# Mutating an antibody Fv against nitrogen regulatory protein P-II

The binder, an antibody Fv, covered a patch of loops, strand and helix on nitrogen regulatory protein P-II from Nitrososphaerota. The structures and binding effects described here are plausible, but they were computed and not measured.

Target sequence: MKRIDAMIPSIKRHAVVTAIMDTGAPGLTIAETRGRGSGKRPLVTAARASVRYIAEYNRTDLIIIIVDESKVQQVVNAIMNAAHTGKAGDGKIFVSTIEDIYDIATKSKSSI

Starting design: VH: QVQLQESGPGLVKPSQTLSLTCTVSAYSITSFVQWNWIRQHPGKGLEWIGYINYAGYTKYNPSLKSRVTISRDTSKNQFSLKLSSVTAADTAVYYCARPPSSKNPPSWGQGTTLTVSS VL: DIQMTQSPSSLSASVGDRVTITCRASQNILNLLAWYQQKPGKVPKPLIYSASKLHSGVPSRFSGSGSGTDFTLTISSLQPEDVATYFCHQDYRATQTFGAGTKLELK

Modelled complex:
């Protein structure tokens, strides 16, 4: 089993979630986060339009998907296609190996 | 080794609801997989009916969606198919199946024949 | 839905022949294609997953190739026990589909 972590701008949440669900992935979990990258941060307009400032953190989502190894490329491609603009801040996808899964309801180790 | 076993009535009259159950042994149905129903009409190819996943979400073949319900009973390690308003066109062998993974081949039940006849 | 088109629909070959069966997807499915063998009165038996990977216990004379839309199942030297119907299958989308099958017979 593989874990896929997609860190994307929150404004792309709907498009990315739709693309993942179309793959038949078994499910996903979303955490709303605030992120700060090394690139230029966007200016935001205060309530009065004559005042602008740089936000300390950008709104990002962490989307977690657990899939079989054979489905990793498909899900990665779906996220990439849905989130890509070609500009800085499009996000990153991390893939890691799941060693064990425990089912809390049954108090047992799940097969992987 | 994982095993899947279909059970059901064998014969159903037109307009009734077919009800089939798949019992899974040596593997939990709450694992991170989709549990499938597939059928094969006499002398024909395979048709995917739908699945239920570990979280209870379902997906159905659009051609059957209005008549199909797939459910599960995690306490019995079972998942079930209901197909309403059956006709002779629903006569087929019905299979339950676990999909393949990098660690496990796909696993199919033996199949159960359903005949729709007056 | 993704249509899966198999060719040929039926095929006759002699023992020892190289047999090739094709499957074409109506859209790119990457390598998410499986091959099944079904003998009369039997449940479909898995042969290949991820387009080219053999399941455990499948004879090495079976091989799969292709990606994207065009896929091939090859039997390098046909044996009598290979007489069966062969199906391709995609699960690239949540809605899964099978090919219509290729019936393989001995001459």

H: and L: mark the binder's heavy and light chains, each numbered sequentially, and residues without a prefix belong to the target. Each variant was made from the current lead, initially the starting design, and compared with it.

## Tryptophan in place of H:Phe32, phenylalanine in place of H:Ala55

H:Phe32, in CDR-H1, rested on Met1, Ile66 and Ile101, while H:Ala55, in CDR-H2, had no steady contact. The variant came out ahead in the prediction and became the current lead.

The tryptophan packed against Pro26 and Ile66 and hydrogen-bonded to the Ile66 backbone, which a phenylalanine side chain cannot do. H:Phe55 lay on Gly27, where the absence of a side chain leaves room for a ring. Either mutation could explain the gain.

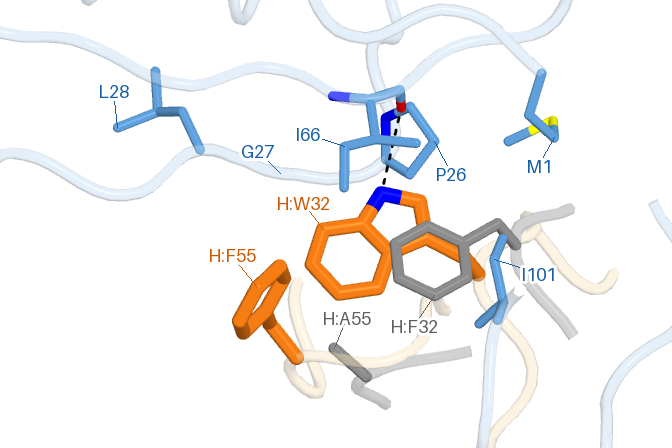
Tryptophan in place of H:Phe32 and phenylalanine in place of H:Ala55, with old side chains gray, new ones orange and target residues, including Pro26, Gly27 and Ile66, blue. Only one of the repeated predictions is pictured each time, with dashes for its possible hydrogen bonds; the text goes by what most predictions agree on, which may be fewer bonds.

## Tryptophan in place of both H:Tyr57 and L:Leu30

H:Tyr57 touched Met21, and L:Leu30, in CDR-L1, lay against the helix residues Gln73 and Gln74. The pair was predicted to diminish binding and was dropped.

H:Trp57 added Leu28 to its contacts, while L:Trp30 traded Gln74 for Asn77. The larger rings may have fitted less well.

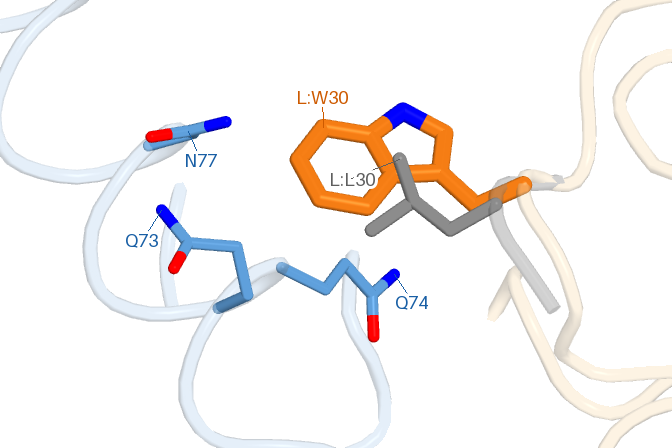
Tryptophan in place of L:Leu30, with Gln73, Gln74 and Asn77.

## Glutamate in place of H:Ser28, phenylalanine of H:Ser31, histidine of H:Asn53, proline of L:Arg93

H:Ser28 grazed Asp103 and Thr106, and H:Ser31 grazed Ser110. H:Asn53 packed against Pro26 and hydrogen-bonded to its backbone, and L:Arg93 formed a salt bridge with Asp22. This variant fell far behind in the prediction.

It could not be placed reliably on the target. Proline cannot form the salt bridge and may have distorted CDR-L3, though any of the four could be responsible.

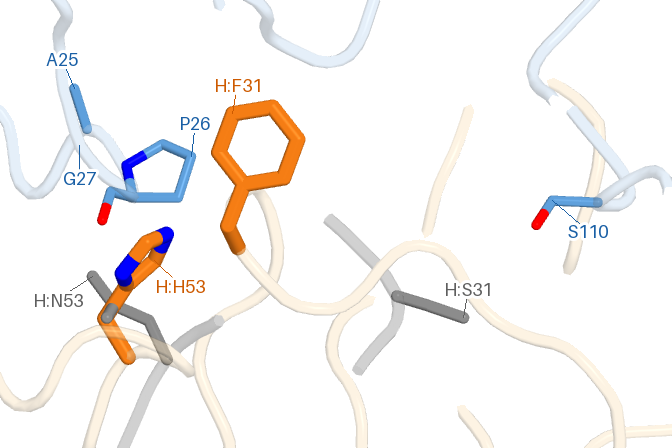
Histidine in place of H:Asn53 and phenylalanine in place of H:Ser31, with Pro26 and Ser110.

## Valine in place of H:Trp32, serine of H:Gln34, histidine of H:Ser102, glutamine of L:Asp91

H:Trp32 sat on Pro26 and Ile66, and H:Gln34 hydrogen-bonded to the Gly24 backbone. H:Ser102, in CDR-H3, bonded twice to Asp68, and the L:Asp91 backbone bonded to Lys71. The set was predicted to be harmful and was discarded.

Valine touched Met1, Pro26 and Ile66 but lost the bond to Ile66, and the short serine only brushed Gly24 and Pro26. Histidine touched Glu69 and retained just its backbone bond to Asp68, while glutamine preserved the bond to Lys71. The lost hydrogen bonds were a likely cost.

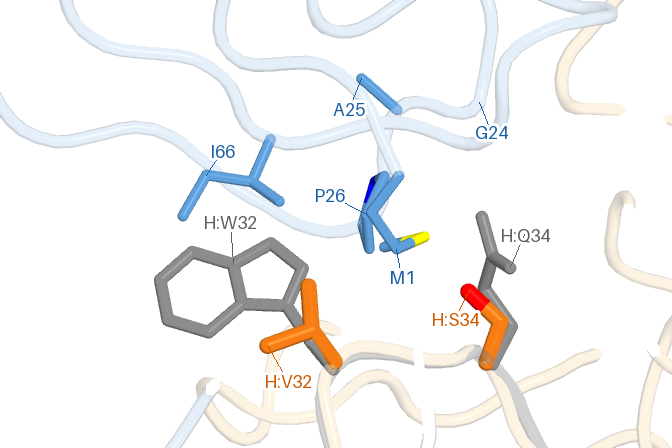
Valine in place of H:Trp32 and serine in place of H:Gln34, with Gly24, Pro26 and Ile66.

## Arginine in place of H:Tyr27, lysine in place of L:Ala94

H:Tyr27 lightly touched Ser111, and L:Ala94 shared a backbone-to-backbone hydrogen bond with Asp22. These mutations were predicted to diminish binding sharply.

No convincing complex emerged. Although lysine might complement Asp22 in charge, its length could have crowded the close backbone pairing. The arginine was also a possible cause.

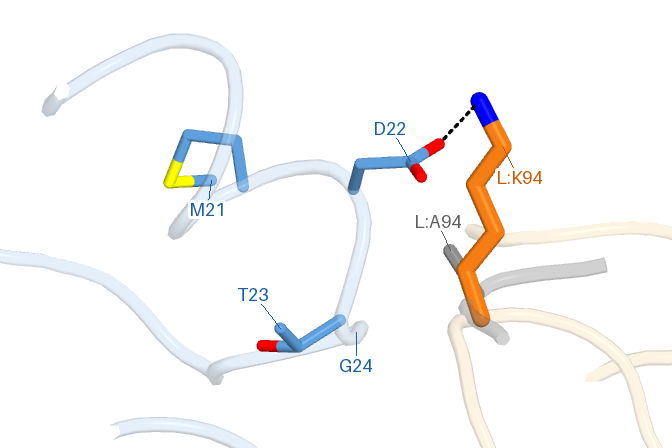
Lysine in place of L:Ala94, with Met21, Asp22, Thr23 and Gly24.

## Aspartate in place of H:Gln34, tyrosine in place of H:Phe55

H:Gln34 bonded to the Gly24 backbone, and H:Phe55 covered Gly27. The prediction put the variant well behind the current lead.

Its binding position was uncertain. A charged aspartate cannot donate a hydrogen bond as an amide can, so it may have been ill-suited beside the target backbone. The tyrosine hydroxyl was not tested separately.

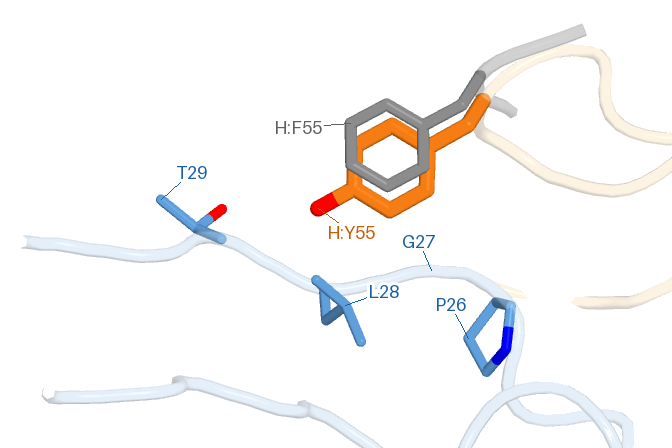
Tyrosine in place of H:Phe55, with Pro26, Gly27 and Leu28.

## Threonine in place of H:Phe55, arginine of H:Tyr57, glutamate of H:Ser101, leucine of L:Asp91

The two rings lay on Gly27 and Met21, respectively. H:Ser101 skimmed Asp68, and L:Asp91 bonded to Lys71 through its backbone. Together the mutations were predicted to be very harmful.

No dependable pose was found. Losing both rings and bringing a negative charge near Asp68 were plausible causes.

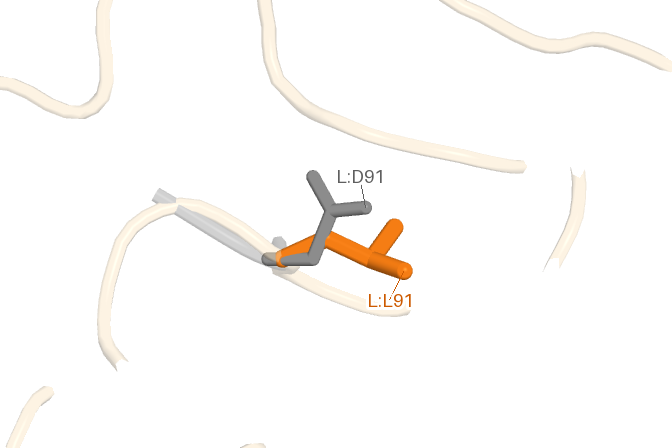
Leucine in place of L:Asp91, with no target residue close enough to be drawn.

## Leucine in place of H:Gln34, tyrosine of H:Ser102, glutamine of L:Leu32, threonine of L:Arg93

H:Gln34, H:Ser102 and L:Arg93 made polar contacts with Gly24, Asp68 and Asp22, respectively, and L:Leu32 nestled against Lys71 and Gln74. The variant came out far behind in the prediction.

The complex was too uncertain to show contacts. Leucine cannot replace an amide's hydrogen bond and tyrosine is much bulkier than serine, so several anchors may have failed at once.

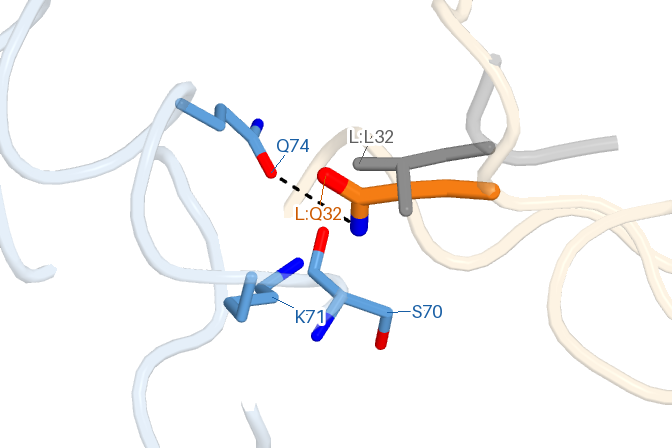
Glutamine in place of L:Leu32, with Ser70, Lys71 and Gln74.

## Aspartate in place of H:Asn104, phenylalanine in place of L:Tyr92

H:Asn104 had no stable partner, whereas L:Tyr92 packed against Gln74 and bonded to it through its own backbone. The pair was predicted to be harmless but no help, and was not kept.

The aspartate just reached Ile112. Phenylalanine retained both interactions with Gln74, suggesting that the hydroxyl was dispensable.

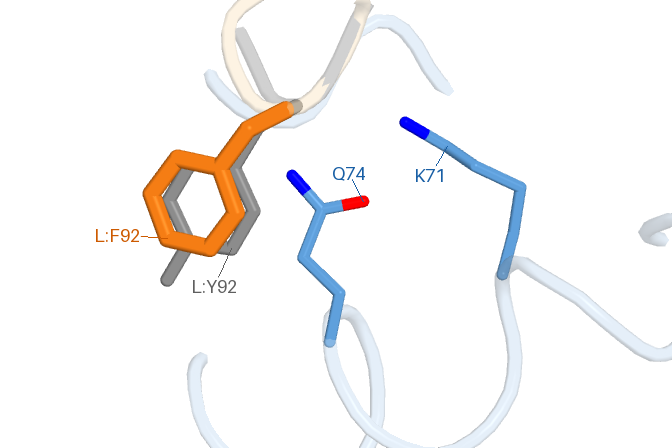
Phenylalanine in place of L:Tyr92, with Lys71 and Gln74.

## Aspartate in place of H:Ser102, glutamate in place of L:Ser50

H:Ser102 hydrogen-bonded to Asp68, and L:Ser50, in CDR-L2, grazed Ser70. The mutations were predicted to diminish binding greatly.

The binder had no credible placement. Repulsion from the acidic Asp68 and Glu69 was a likely reason, although the two new charges were not tested apart.

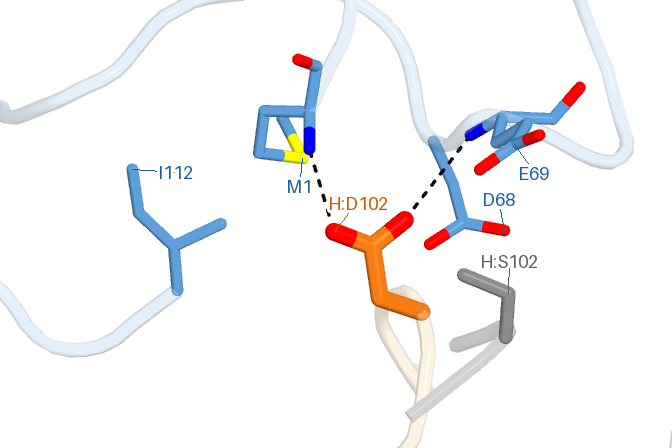
Aspartate in place of H:Ser102, with Met1, Asp68 and Glu69.

## Arginine in place of H:Ser28, phenylalanine of H:Tyr57, glycine of H:Asn104, methionine of L:Leu32

H:Ser28 brushed Asp103 and Thr106, H:Tyr57 touched Met21, H:Asn104 lacked a steady contact, and L:Leu32 lay on Lys71 and Gln74. This combination came out behind in the prediction and was set aside.

Arginine grazed Thr106 and Ser108, phenylalanine added Gly27, glycine stayed unengaged and methionine kept leucine's partners. These contacts did not explain the loss.

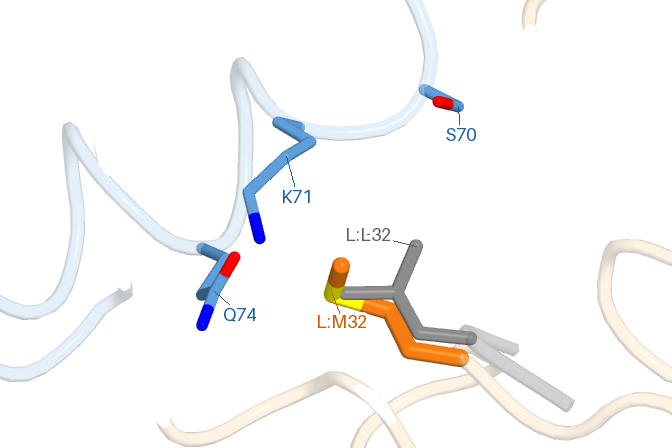
Methionine in place of L:Leu32, with Ser70, Lys71 and Gln74.

## Asparagine in place of H:Ser101, alanine in place of L:Ser50

The serines made only glancing contact with Asp68 and Ser70, respectively. Predicted binding was essentially unchanged, and the current lead stood.

Asparagine settled against Asp68 and alanine lost touch with Ser70. Both contacts may have been minor, or their effects may have cancelled.

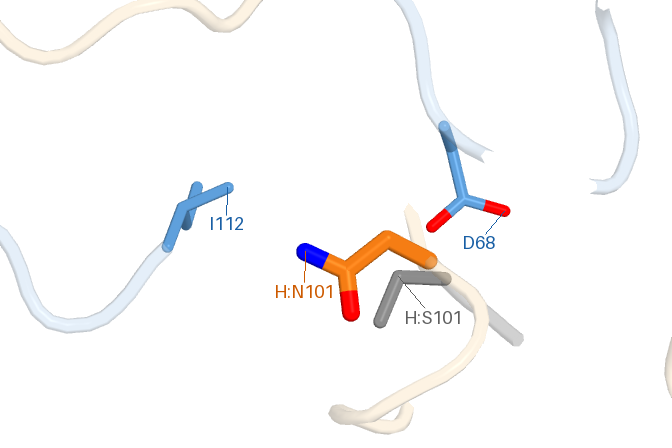
Asparagine in place of H:Ser101, with Asp68 and Ile112.

## Asparagine in place of H:Gln34, methionine of both H:Tyr57 and L:Leu30, phenylalanine of L:Tyr92

H:Gln34 bonded to Gly24 and H:Tyr57 touched Met21. L:Leu30 lay on Gln73 and Gln74, and L:Tyr92 on Gln74. The four mutations were predicted to boost binding, and all passed into the new current lead.

Asparagine kept the Gly24 bond and added packing against Pro26. H:Met57 made no steady contact, while L:Met30 and L:Phe92 retained their predecessors' partners. The shorter amide may have fitted the loop more snugly, but its contribution was not isolated.

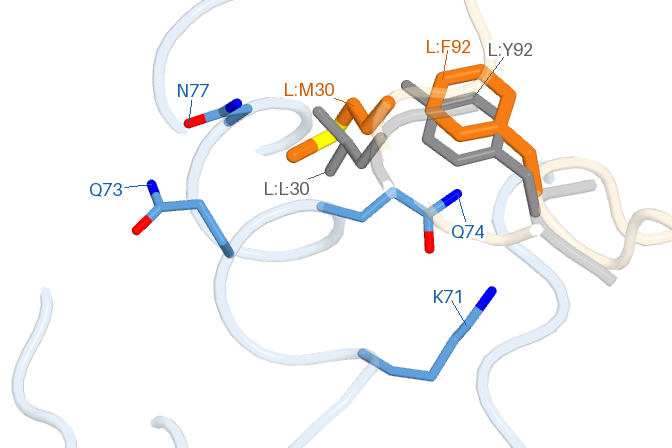
Phenylalanine in place of L:Tyr92 and methionine in place of L:Leu30, with Gln73 and Gln74.

## Lysine in place of H:Pro105, threonine in place of L:Arg93

H:Pro105 had no lasting contact, and L:Arg93 now only skimmed Asp22, Thr23 and Gln74. The variant came out level in the prediction and was not adopted.

Lysine found no partner, and threonine grazed Asp22, Thr23 and Gly24. With the salt bridge already absent, there was probably little to lose.

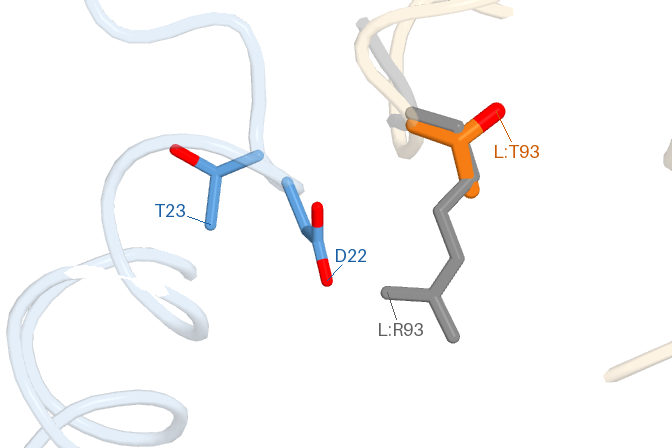
Threonine in place of L:Arg93, with Asp22 and Thr23.

## Glycine in place of both L:Leu32 and L:Ser50

L:Leu32 packed against Lys71 and Gln74, and L:Ser50 brushed Ser70. The prediction placed this variant far behind.

Neither glycine held a contact, and L:Met30 lost Gln74, although H:Ser101 moved onto Asp68. As alanine had been tolerated at L:50, the missing leucine was the likelier cause, perhaps compounded by looser loops.

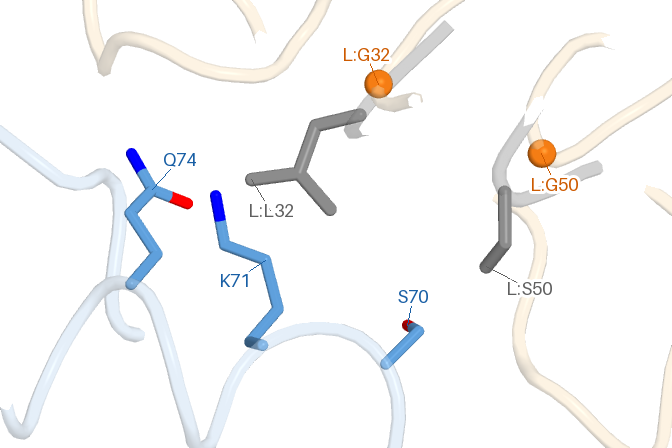
Glycine in place of L:Leu32 and L:Ser50, with Ser70, Lys71 and Gln74.

## Tryptophan in place of L:Phe92, serine in place of L:Arg93

L:Phe92 packed against Gln74 and bonded to it through its backbone, while L:Arg93 lightly touched Asp22, Thr23 and Gln74. The pair was predicted to be harmful and was dropped.

Both positions kept their contacts, and L:Leu32 gained Ser70, so the contacts offered no clear reason for the decline.

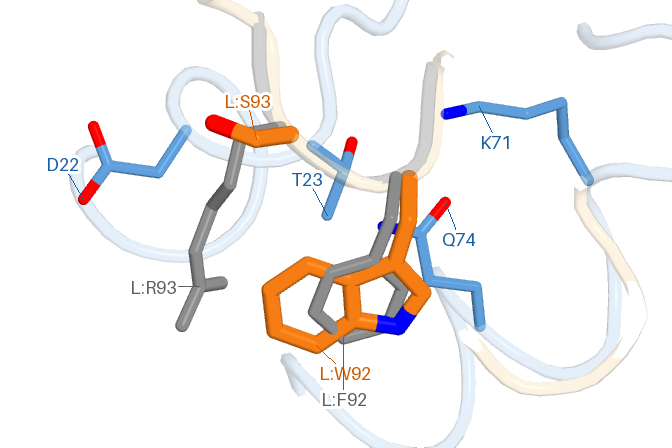
Tryptophan in place of L:Phe92 and serine in place of L:Arg93, with Asp22, Thr23 and Gln74.

## Tyrosine in place of H:Thr30, methionine in place of H:Ser101

H:Thr30 hydrogen-bonded to Asp103, and H:Ser101 grazed Asp68. The mutations were predicted to be helpful, and the variant became the current lead.

Tyrosine made no steady contact, and H:Asn53 lost its bond to the Pro26 backbone. However, methionine packed against Met1 and H:Trp32 gained Leu28. The added nonpolar packing may have outweighed the lost hydrogen bonds.

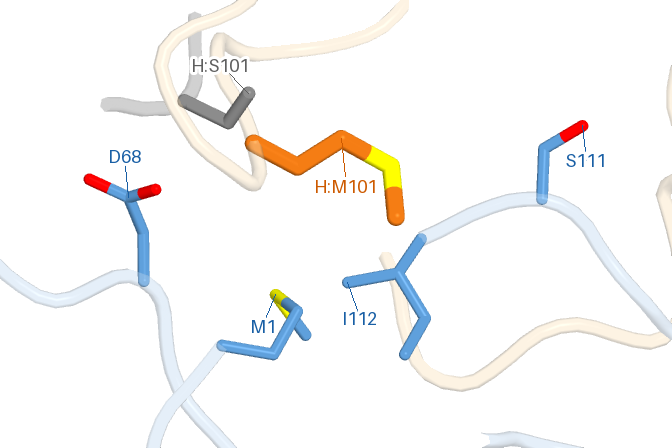
Methionine in place of H:Ser101, with Met1, Asp68 and Ile112.

## The resulting design and the target's preferences

That last variant was the best overall. It came out far ahead of the starting design in the prediction, with moderate confidence in its interface. It differed from the start at H:Tyr30, H:Trp32, H:Asn34, H:Phe55, H:Met57, H:Met101, L:Met30 and L:Phe92.

Final design: VH: QVQLQESGPGLVKPSQTLSLTCTVSAYSIYSWVNWNWIRQHPGKGLEWIGYINYFGMTKYNPSLKSRVTISRDTSKNQFSLKLSSVTAADTAVYYCARPPMSKNPPSWGQGTTLTVSS VL: DIQMTQSPSSLSASVGDRVTITCRASQNIMNLLAWYQQKPGKVPKPLIYSASKLHSGVPSRFSGSGSGTDFTLTISSLQPEDVATYFCHQDFRATQTFGAGTKLELK

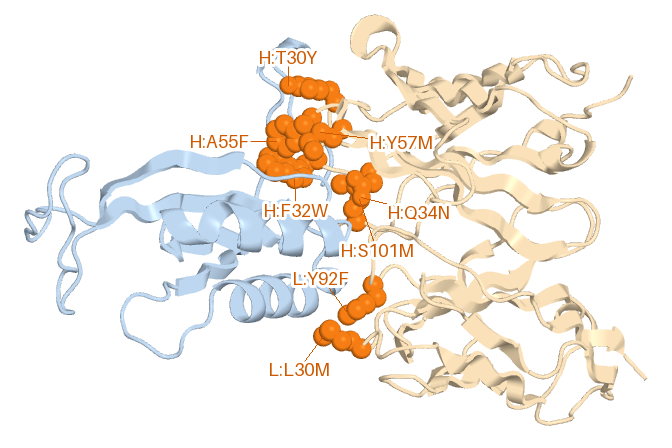
The whole final complex, with the target pale blue, the binder pale orange and side chains that differ from the start as orange spheres.

The predictions favored nonpolar cover for the target's loop and adjoining strand: tryptophan at H:32 over Gly27, Leu28, Ile65 and Ile66, phenylalanine at H:55 over Gly27 and Leu28, and methionine at H:101 against Met1. They favored an amide at H:34 for the Gly24 backbone, and a small, neutral serine at H:102 bonding to Met1 and Asp68.

Along the helix from Lys71 to Gln74, they favored medium-sized nonpolar residues, namely L:Met30, L:Leu32 and L:Phe92. The backbone bonds from L:91 to Lys71, L:92 to Gln74 and L:94 to Asp22 persisted from start to finish.

Because mutations were always combined, the cautions are inferences. The predictions argued against acidic side chains near Asp68, loss of the H:34 amide, tryptophan at L:30 or L:92, a long side chain at L:94, and removal of the L:32 side chain.